# Editing a minibinder against a DUF2513 protein

Our target was a DUF2513 domain-containing protein from Eubacteriales.

Target sequence: MVLNPDCVRDILLEVESLGFDECLTINLLHERLPVYSSDQLEYTCLMLEDGGFLELITIETLGRNLPGVKLIQCLTYKGHEFLANVHKDDIWAGVKSVSSKIGSASLSALTQIASNVISEIIKAQFGLSSPGAV

Starting binder: HSAAERAELERRIRRVRRRFKRAMLELADEQKREQKRLLARFKRRLARDGGDAGEHEAQFEEELAELLRAFARRERAFDREYAAEERELEALLQ

Structure prediction before any mutation:
């Protein structure tokens, strides 16, 4: 199953919207994000936990390659940092464009790309374009 | 609503959320135990009659599928109850 960057960001946004000590199940998350299948949502949550972005309660589920997600609890500090960088739609569009051209949608790649996109926007807005070469 | 009435409704919402989280954690623990029991039964069948491994594997897969469906139904029921109760209390806050 391929990691979908939009699914990554959409899950992080939904979890950020939770009140203190509130949680979700995959079924409740699917009601909020019906454009993604439950399998895609569960897979993405497991990858986000493995990447250190999300806190889950899981159990080993016999007959499956991956554990079953029982509760989606909260973002980690790393998840908050990433989401803050990609919160604006224009930044996110830039991140997706670069990710597509590189052919990588790993969480590490998305994080690095987001930092680079923000840097380029700052350079363009404040006249800090490409070093001296221009 | 008065400040006191709003505070009481917010406390009730928090109690509903805590109850839901506790119920889901308990359901997860129950599922872990039931899966462990099912696996132990399957291993005992193989140990007694390893010559019919394919039949035992098919029975195990069927039993596991039923166990997972049963827990999924209970989970969906909790999700529905929680969503309904939270919606009702939030409507009272308006």
């Amino acid at each position: 199953m391929v990691l979908n960057p939009d699914c990554v960001r959409d899950i992080l946004l939904e979890v950020e919207s939770l009140g203190f000590d509130e949680c979700l199940t995959i079924n409740l998350l699917h009601e909020r994000l019906p454009v993604y299948s439950s399998d895609q949502l569960e897979y993405t949550c497991l990858m986000l936990e493995d990447g250190g972005f999300l806190e889950l309660i899981t159990i080993e589920t016999l007959g499956r390659n991956l554990p079953g997600v029982k509760l989606i609890q909260c973002l980690t500090y790393k998840g908050h940092e990433f989401l803050a960088n990609v919160h604006k739609d224009d930044i996110w569009a830039g991140v997706k464009s670069v990710s597509s051209k590189i052919g990588s949608a790993s969480l590490s790649a998305l994080t690095q790309i987001a930092s680079n996109v923000i840097s380029e926007i700052i350079k363009a807005q404040f006249g800090l374009s490409s070093p001296g070469a221009v | 609503h008065s400040a006191a009435e709003r505070a009481e409704l917010e406390r009730r919402i928090r109690r509903v959320r805590r109850r839901f989280k506790r119920a889901m954690l308990e359901l997860a623990d129950e599922q872990k135990r039931e899966q462990k029991r099912l696996l132990a039964r399957f291993k005992r069948r193989l140990a007694r009659d390893g010559g019919d491994a394919g039949e035992h594997e098919a029975q195990f897969e069927e039993e596991l599928a039923e166990l997972l469906r049963a827990f999924a139904r209970r989970e969906r029921a909790f999700d529905r109850e929680y969503a309904a109760e939270e919606r009702e209390l939030e409507a009272l806050l308006q």

Every structure and binding outcome here was predicted by computer, not measured.

## The patch around target Thr25 and Leu28

We began with D79T, on the binder's second helix, where Asp79 hydrogen-bonded to target Thr25 and Asn27 and lay against Leu28. The edit was predicted to strengthen binding, and this design became our baseline. Thr79 kept only the Leu28 contact, so perhaps shedding a partly buried charge made up for the lost hydrogen bonds.

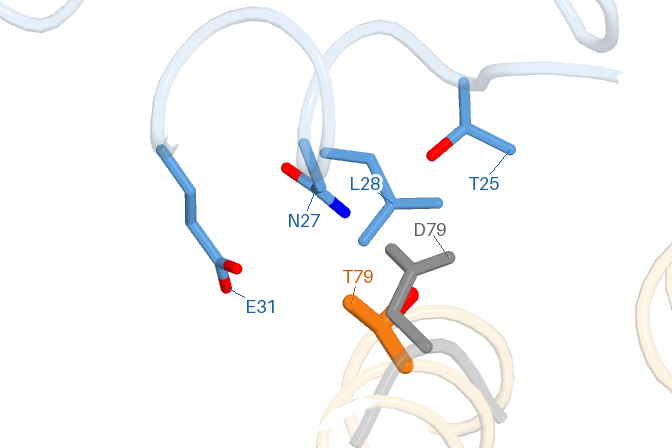
D79T is shown with the old side chain gray, the new one orange, and target Thr25, Asn27, Leu28 and Glu31 blue. The close-ups each come from a single predicted structure, whose polar contacts are dashed; a bond that most other predictions lack is treated as absent in the text.

Next came F20H+K21R+M24I, on the first helix. Phe20 touched target Thr25 and Leu28, Lys21 formed a salt bridge with target Asp21, and Met24 met target Thr25 and Leu71. Computed binding fell sharply. The model could not place the binder reliably, so we could not single out a cause.

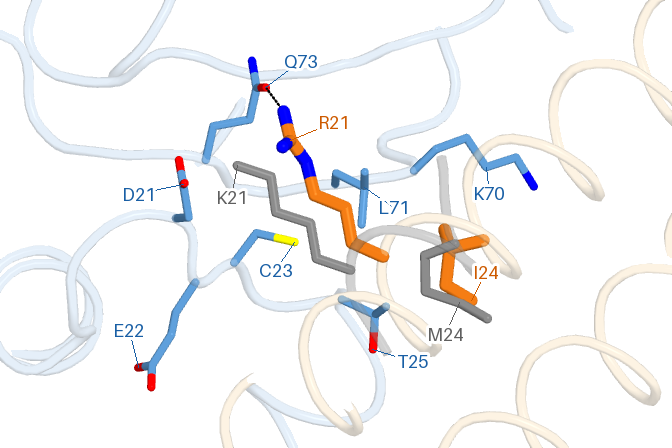
K21R and M24I are shown near target Asp21, Thr25 and Leu71.

## The target strand and loop from Ile57 to Leu62

Further along the first helix, Q35M replaced a glutamine hydrogen-bonded to the backbone of target Glu60. It was predicted to weaken binding. Met35 rested on target Leu62 instead, apparently a poor trade for the hydrogen bond.

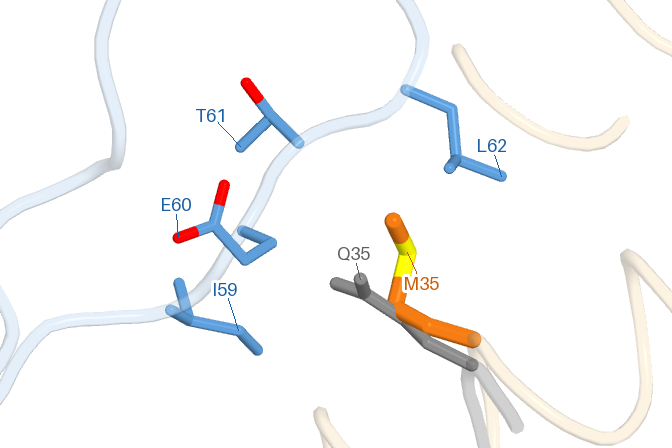
Q35M is shown beside target Glu60 and Leu62.

In A28S+K32Y, the old alanine sat against target Lys70 and the old lysine against target Ile59. By the model, this design was far less likely to bind. Both new residues kept those partners, so the contacts did not explain the drop.

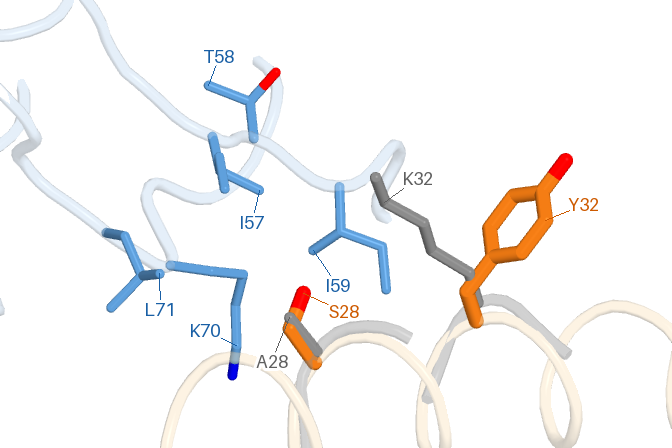
A28S+K32Y is shown with target Ile59 and Lys70.

## The target's acidic loop and the binder's two helices

What about F20Y+K21M+Q35S? It changed the ring on target Thr25 and Leu28, the lysine paired with target Asp21, and the glutamine bonded to target Glu60. The combination was predicted to be strongly deleterious, and no dependable complex emerged. Losing polar anchors in separate places may have been too costly.

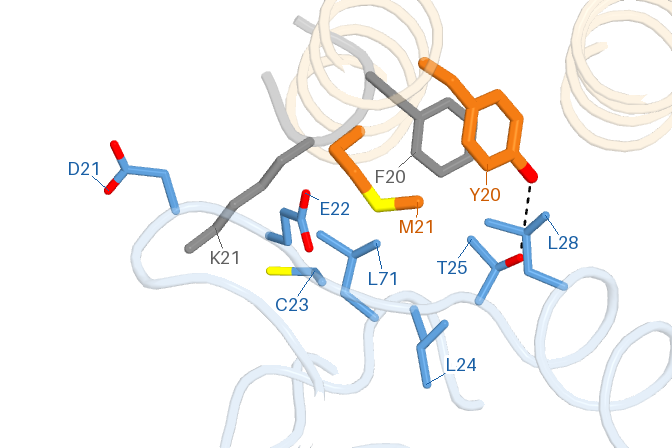
K21M and F20Y are shown near target Asp21, Thr25 and Leu28.

L93M altered a leucine at the end of the second helix that had no lasting contact with the target. It was predicted to be neutral, and the baseline stayed. Met93 found no regular partner either, which probably explained the indifference.

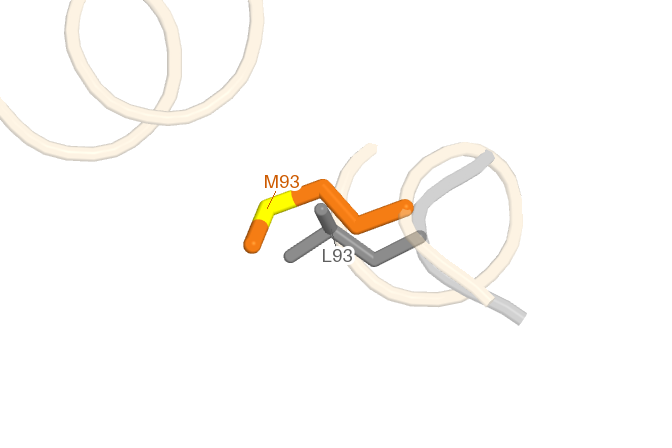
L93M is shown with no target residue close enough to draw.

With K21A+Y82K, we gave up Lys21, which touched target Asp21, Glu22 and Cys23, and Tyr82, which leaned on target Leu28. Computed binding went far down, leaving the binder's position uncertain. Alanine cannot form a salt bridge, and lysine is a poor partner for leucine, so either edit could have hurt.

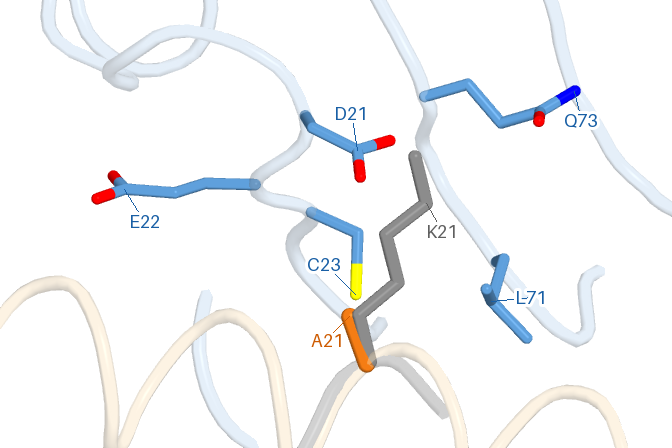
K21A is overlaid on the baseline's pose near target Asp21, Glu22 and Cys23.

K21A+E75K+Y82I changed the same positions plus Glu75, the salt-bridge partner of target Lys70. This was predicted to weaken binding greatly. We had no trustworthy arrangement to inspect, but putting Lys75 opposite a target lysine plausibly added repulsion.

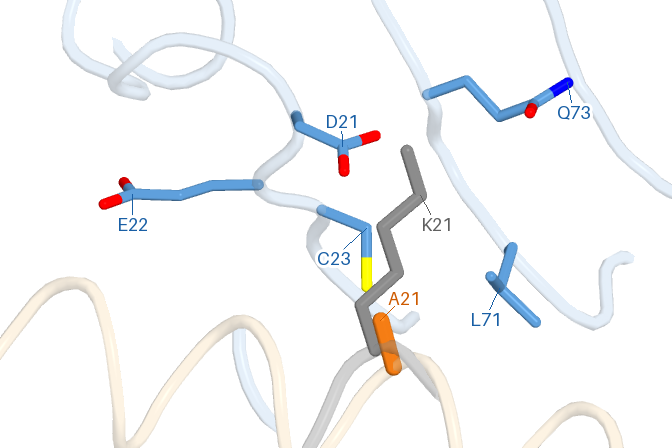
K21A from this design is laid onto the baseline's pose beside target Asp21, Cys23 and Gln73.

Then came R18F+M24R+Q35S. Arg18 had no consistent partner, Met24 lay on target Thr25 and Leu71, and Gln35 bonded to target Glu60. The model judged binding much less likely and settled on no clear complex. Pressing a charged arginine against target Leu71 was one possible cause.

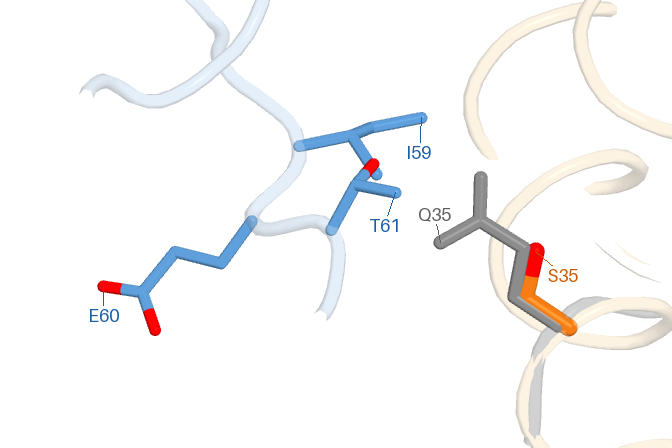
Q35S is superimposed on the baseline's pose near target Ile59, Glu60 and Thr61.

L25V+Q31E+T79L involved both helices. Leu25 touched target Leu71, Gln31 touched target Ile59 and hydrogen-bonded to Lys70, and Thr79 met target Leu28. Computed binding dropped steeply. Without a reliable placement, the cause remained open.

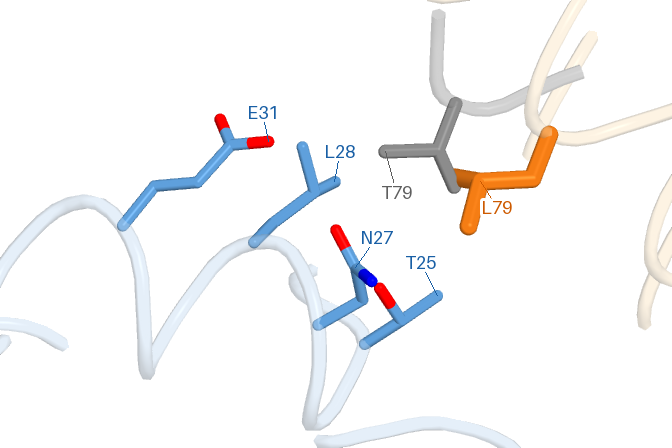
T79L is shown with target Thr25, Asn27 and Leu28.

## Target Leu28 and the loop around Leu62

F20L replaced only the ring lying on target Thr25 and Leu28. It was predicted to be deleterious. Leu20 still reached target Leu28 but lost Thr25, suggesting that a branched side chain covered this patch less well than the flat ring.

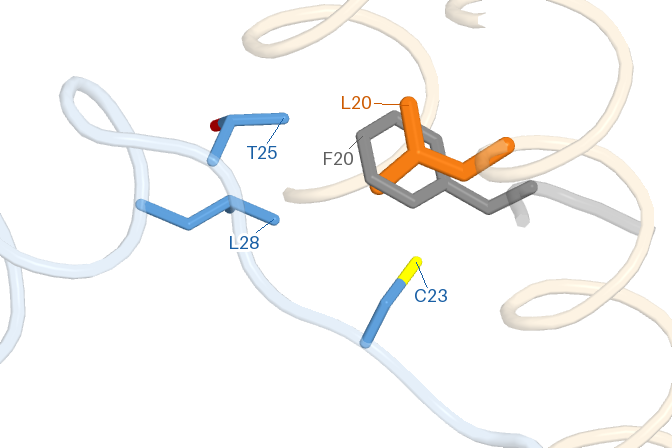
F20L is shown beside target Cys23, Thr25 and Leu28.

F20H+L68Y+T79D changed that ring again, along with Leu68, which grazed target Thr61, and Thr79, on target Leu28. Computed binding went up, making this the baseline and undoing our first edit. Tyr68 hydrogen-bonded to the backbone of target Leu62 and lay against Arg64. Asp79 regained its bonds to target Thr25 and Asn27, while His20 only brushed the old patch. Elsewhere, binder Tyr82 gained a hydrogen bond to target Glu22, and binder Lys21 lost its salt bridge. Tyrosine's reach and hydroxyl at position 68 offered a tempting explanation, but no design isolated that edit.

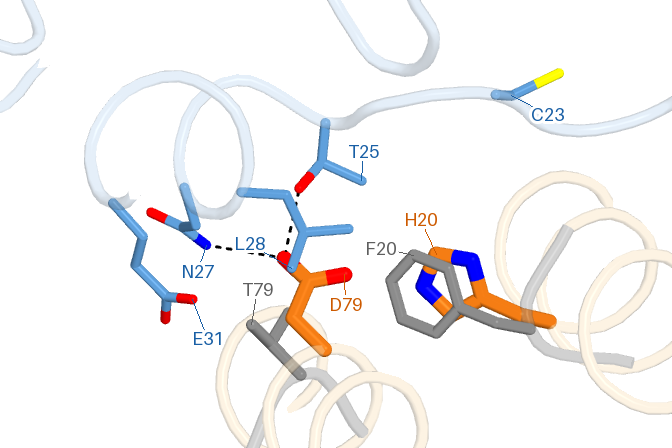
T79D and F20H are shown with target Thr25, Asn27 and Leu28.

R17H+Y68W exchanged that new tyrosine, on target Leu62 and Arg64, and an arginine salt-bridged to target Glu22. The pair was predicted to be neutral and was not carried forward. His17 still touched target Glu22, Trp68 lay against target Ile59, Thr61 and Gly68, and binder Arg18 formed a salt bridge with target Asp21. These gains may have offset the lost polar bonds.

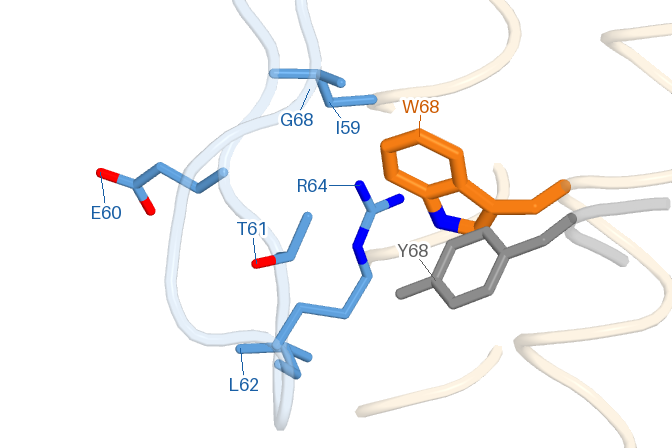
Y68W is shown among target Ile59, Thr61, Leu62, Arg64 and Gly68.

H20T+F60W changed two glancing contacts, His20 near target Thr25 and Leu28, and Phe60 near target Leu62. Binding was predicted to weaken substantially. Thr20 remained peripheral and Trp60 settled on target Leu62, but binder Tyr82 lost hold of target Glu22 and Leu28. That loss perhaps outweighed new salt bridges to target Asp21 and Arg32.

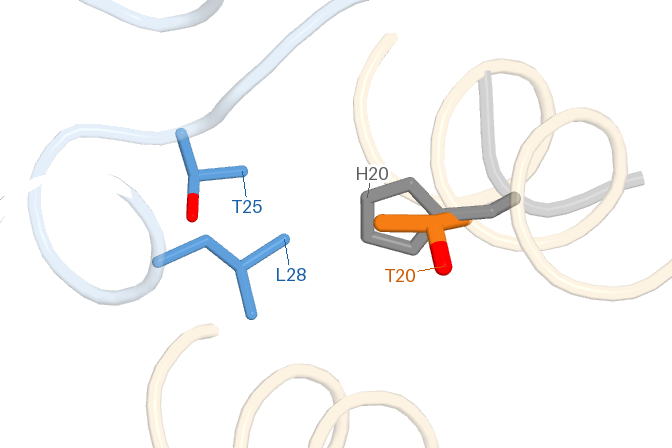
H20T is shown next to target Thr25 and Leu28.

## From target Glu22 to the Lys70 strand

R17P+A28S+Q35N replaced the binder's partners for target Glu22, Lys70 and Glu60, respectively. By the model, the design was less likely to bind. Pro17 touched target Glu22 without a salt bridge, Ser28 made only faint contact, and the shorter Asn35 missed the backbone hydrogen bond. Proline may also have disturbed the helix.

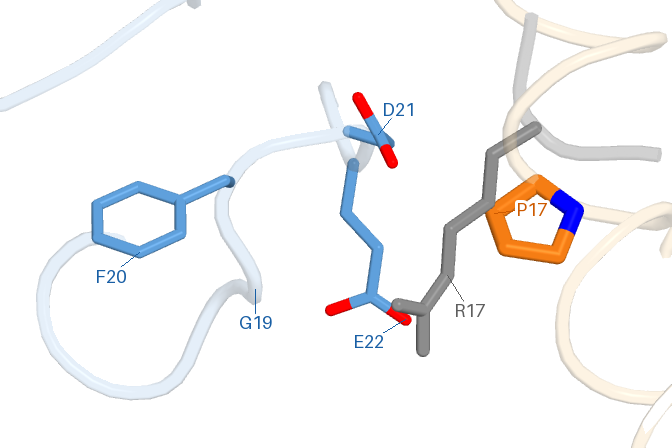
R17P is shown by the target loop from Gly19 to Glu22.

In M24I+A83V, the methionine lay on target Thr25 and Leu71, while the alanine skimmed target Leu28 and Glu31. The pair was predicted to be beneficial and was kept. Ile24 held both contacts and added target Lys70, Val83 stayed marginal, and binder Arg76 reached target Asn27. A snugger fit at position 24 seemed plausible, though the edits were not separated. Recall that M24I had fared badly alongside F20H+K21R, so its context evidently mattered.

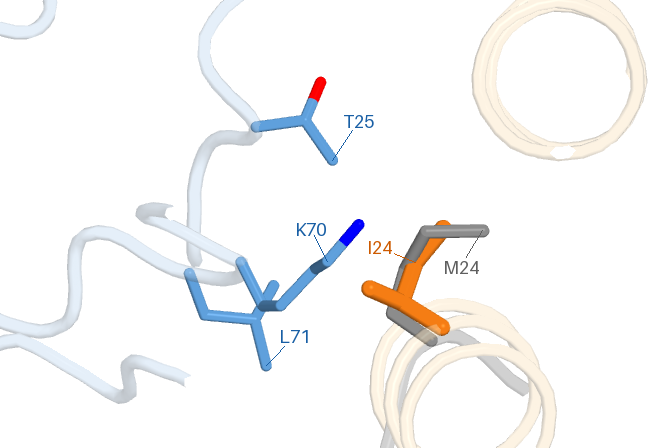
M24I is shown against target Thr25, Lys70 and Leu71.

## The whole interface

That design was the best overall. It carried F20H+M24I+L68Y+A83V and, by the model, was far more likely to bind than the start.

Final binder: HSAAERAELERRIRRVRRRHKRAILELADEQKREQKRLLARFKRRLARDGGDAGEHEAQFEEELAELYRAFARRERAFDREYVAEERELEALLQ

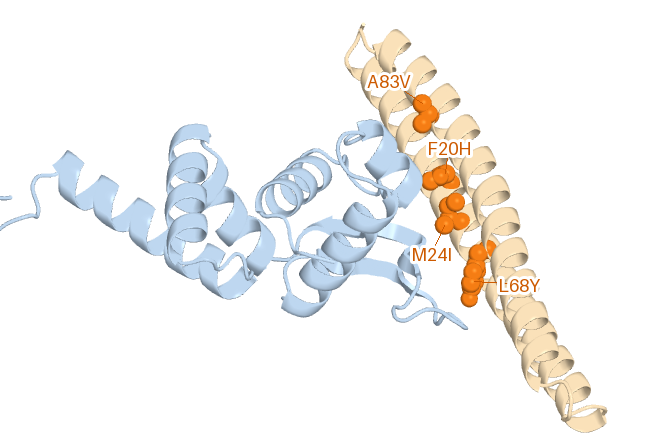
The final complex is shown with the target pale blue, the binder pale orange, and side chains that differ from the start as orange spheres.

So what did this target want? On the binder's first helix, the predictions favored a nonpolar center, with Ile24, Leu25 and a small Ala28 against the target's Ile57, Lys70 and Leu71. On one side, basic Arg17, Arg18 and Lys21 faced the target's acidic loop. On the other, Gln31 and Gln35 hydrogen-bonded to target Lys70 and the Glu60 backbone, with binder Leu39 and Leu64 covering target Leu62.

On the second helix, they favored a large aromatic at position 68, Glu75 opposite target Lys70, and Tyr82 on target Leu28. Position 79 accepted threonine or aspartate, depending on the rest of the design.

The predictions argued against methionine at binder position 35 and leucine at 20. Less directly, because these edits came in combinations, they also discouraged replacing Lys21 or Tyr82, placing a charge at 24, reversing the charge at 75, and putting serine at 28 or proline at 17.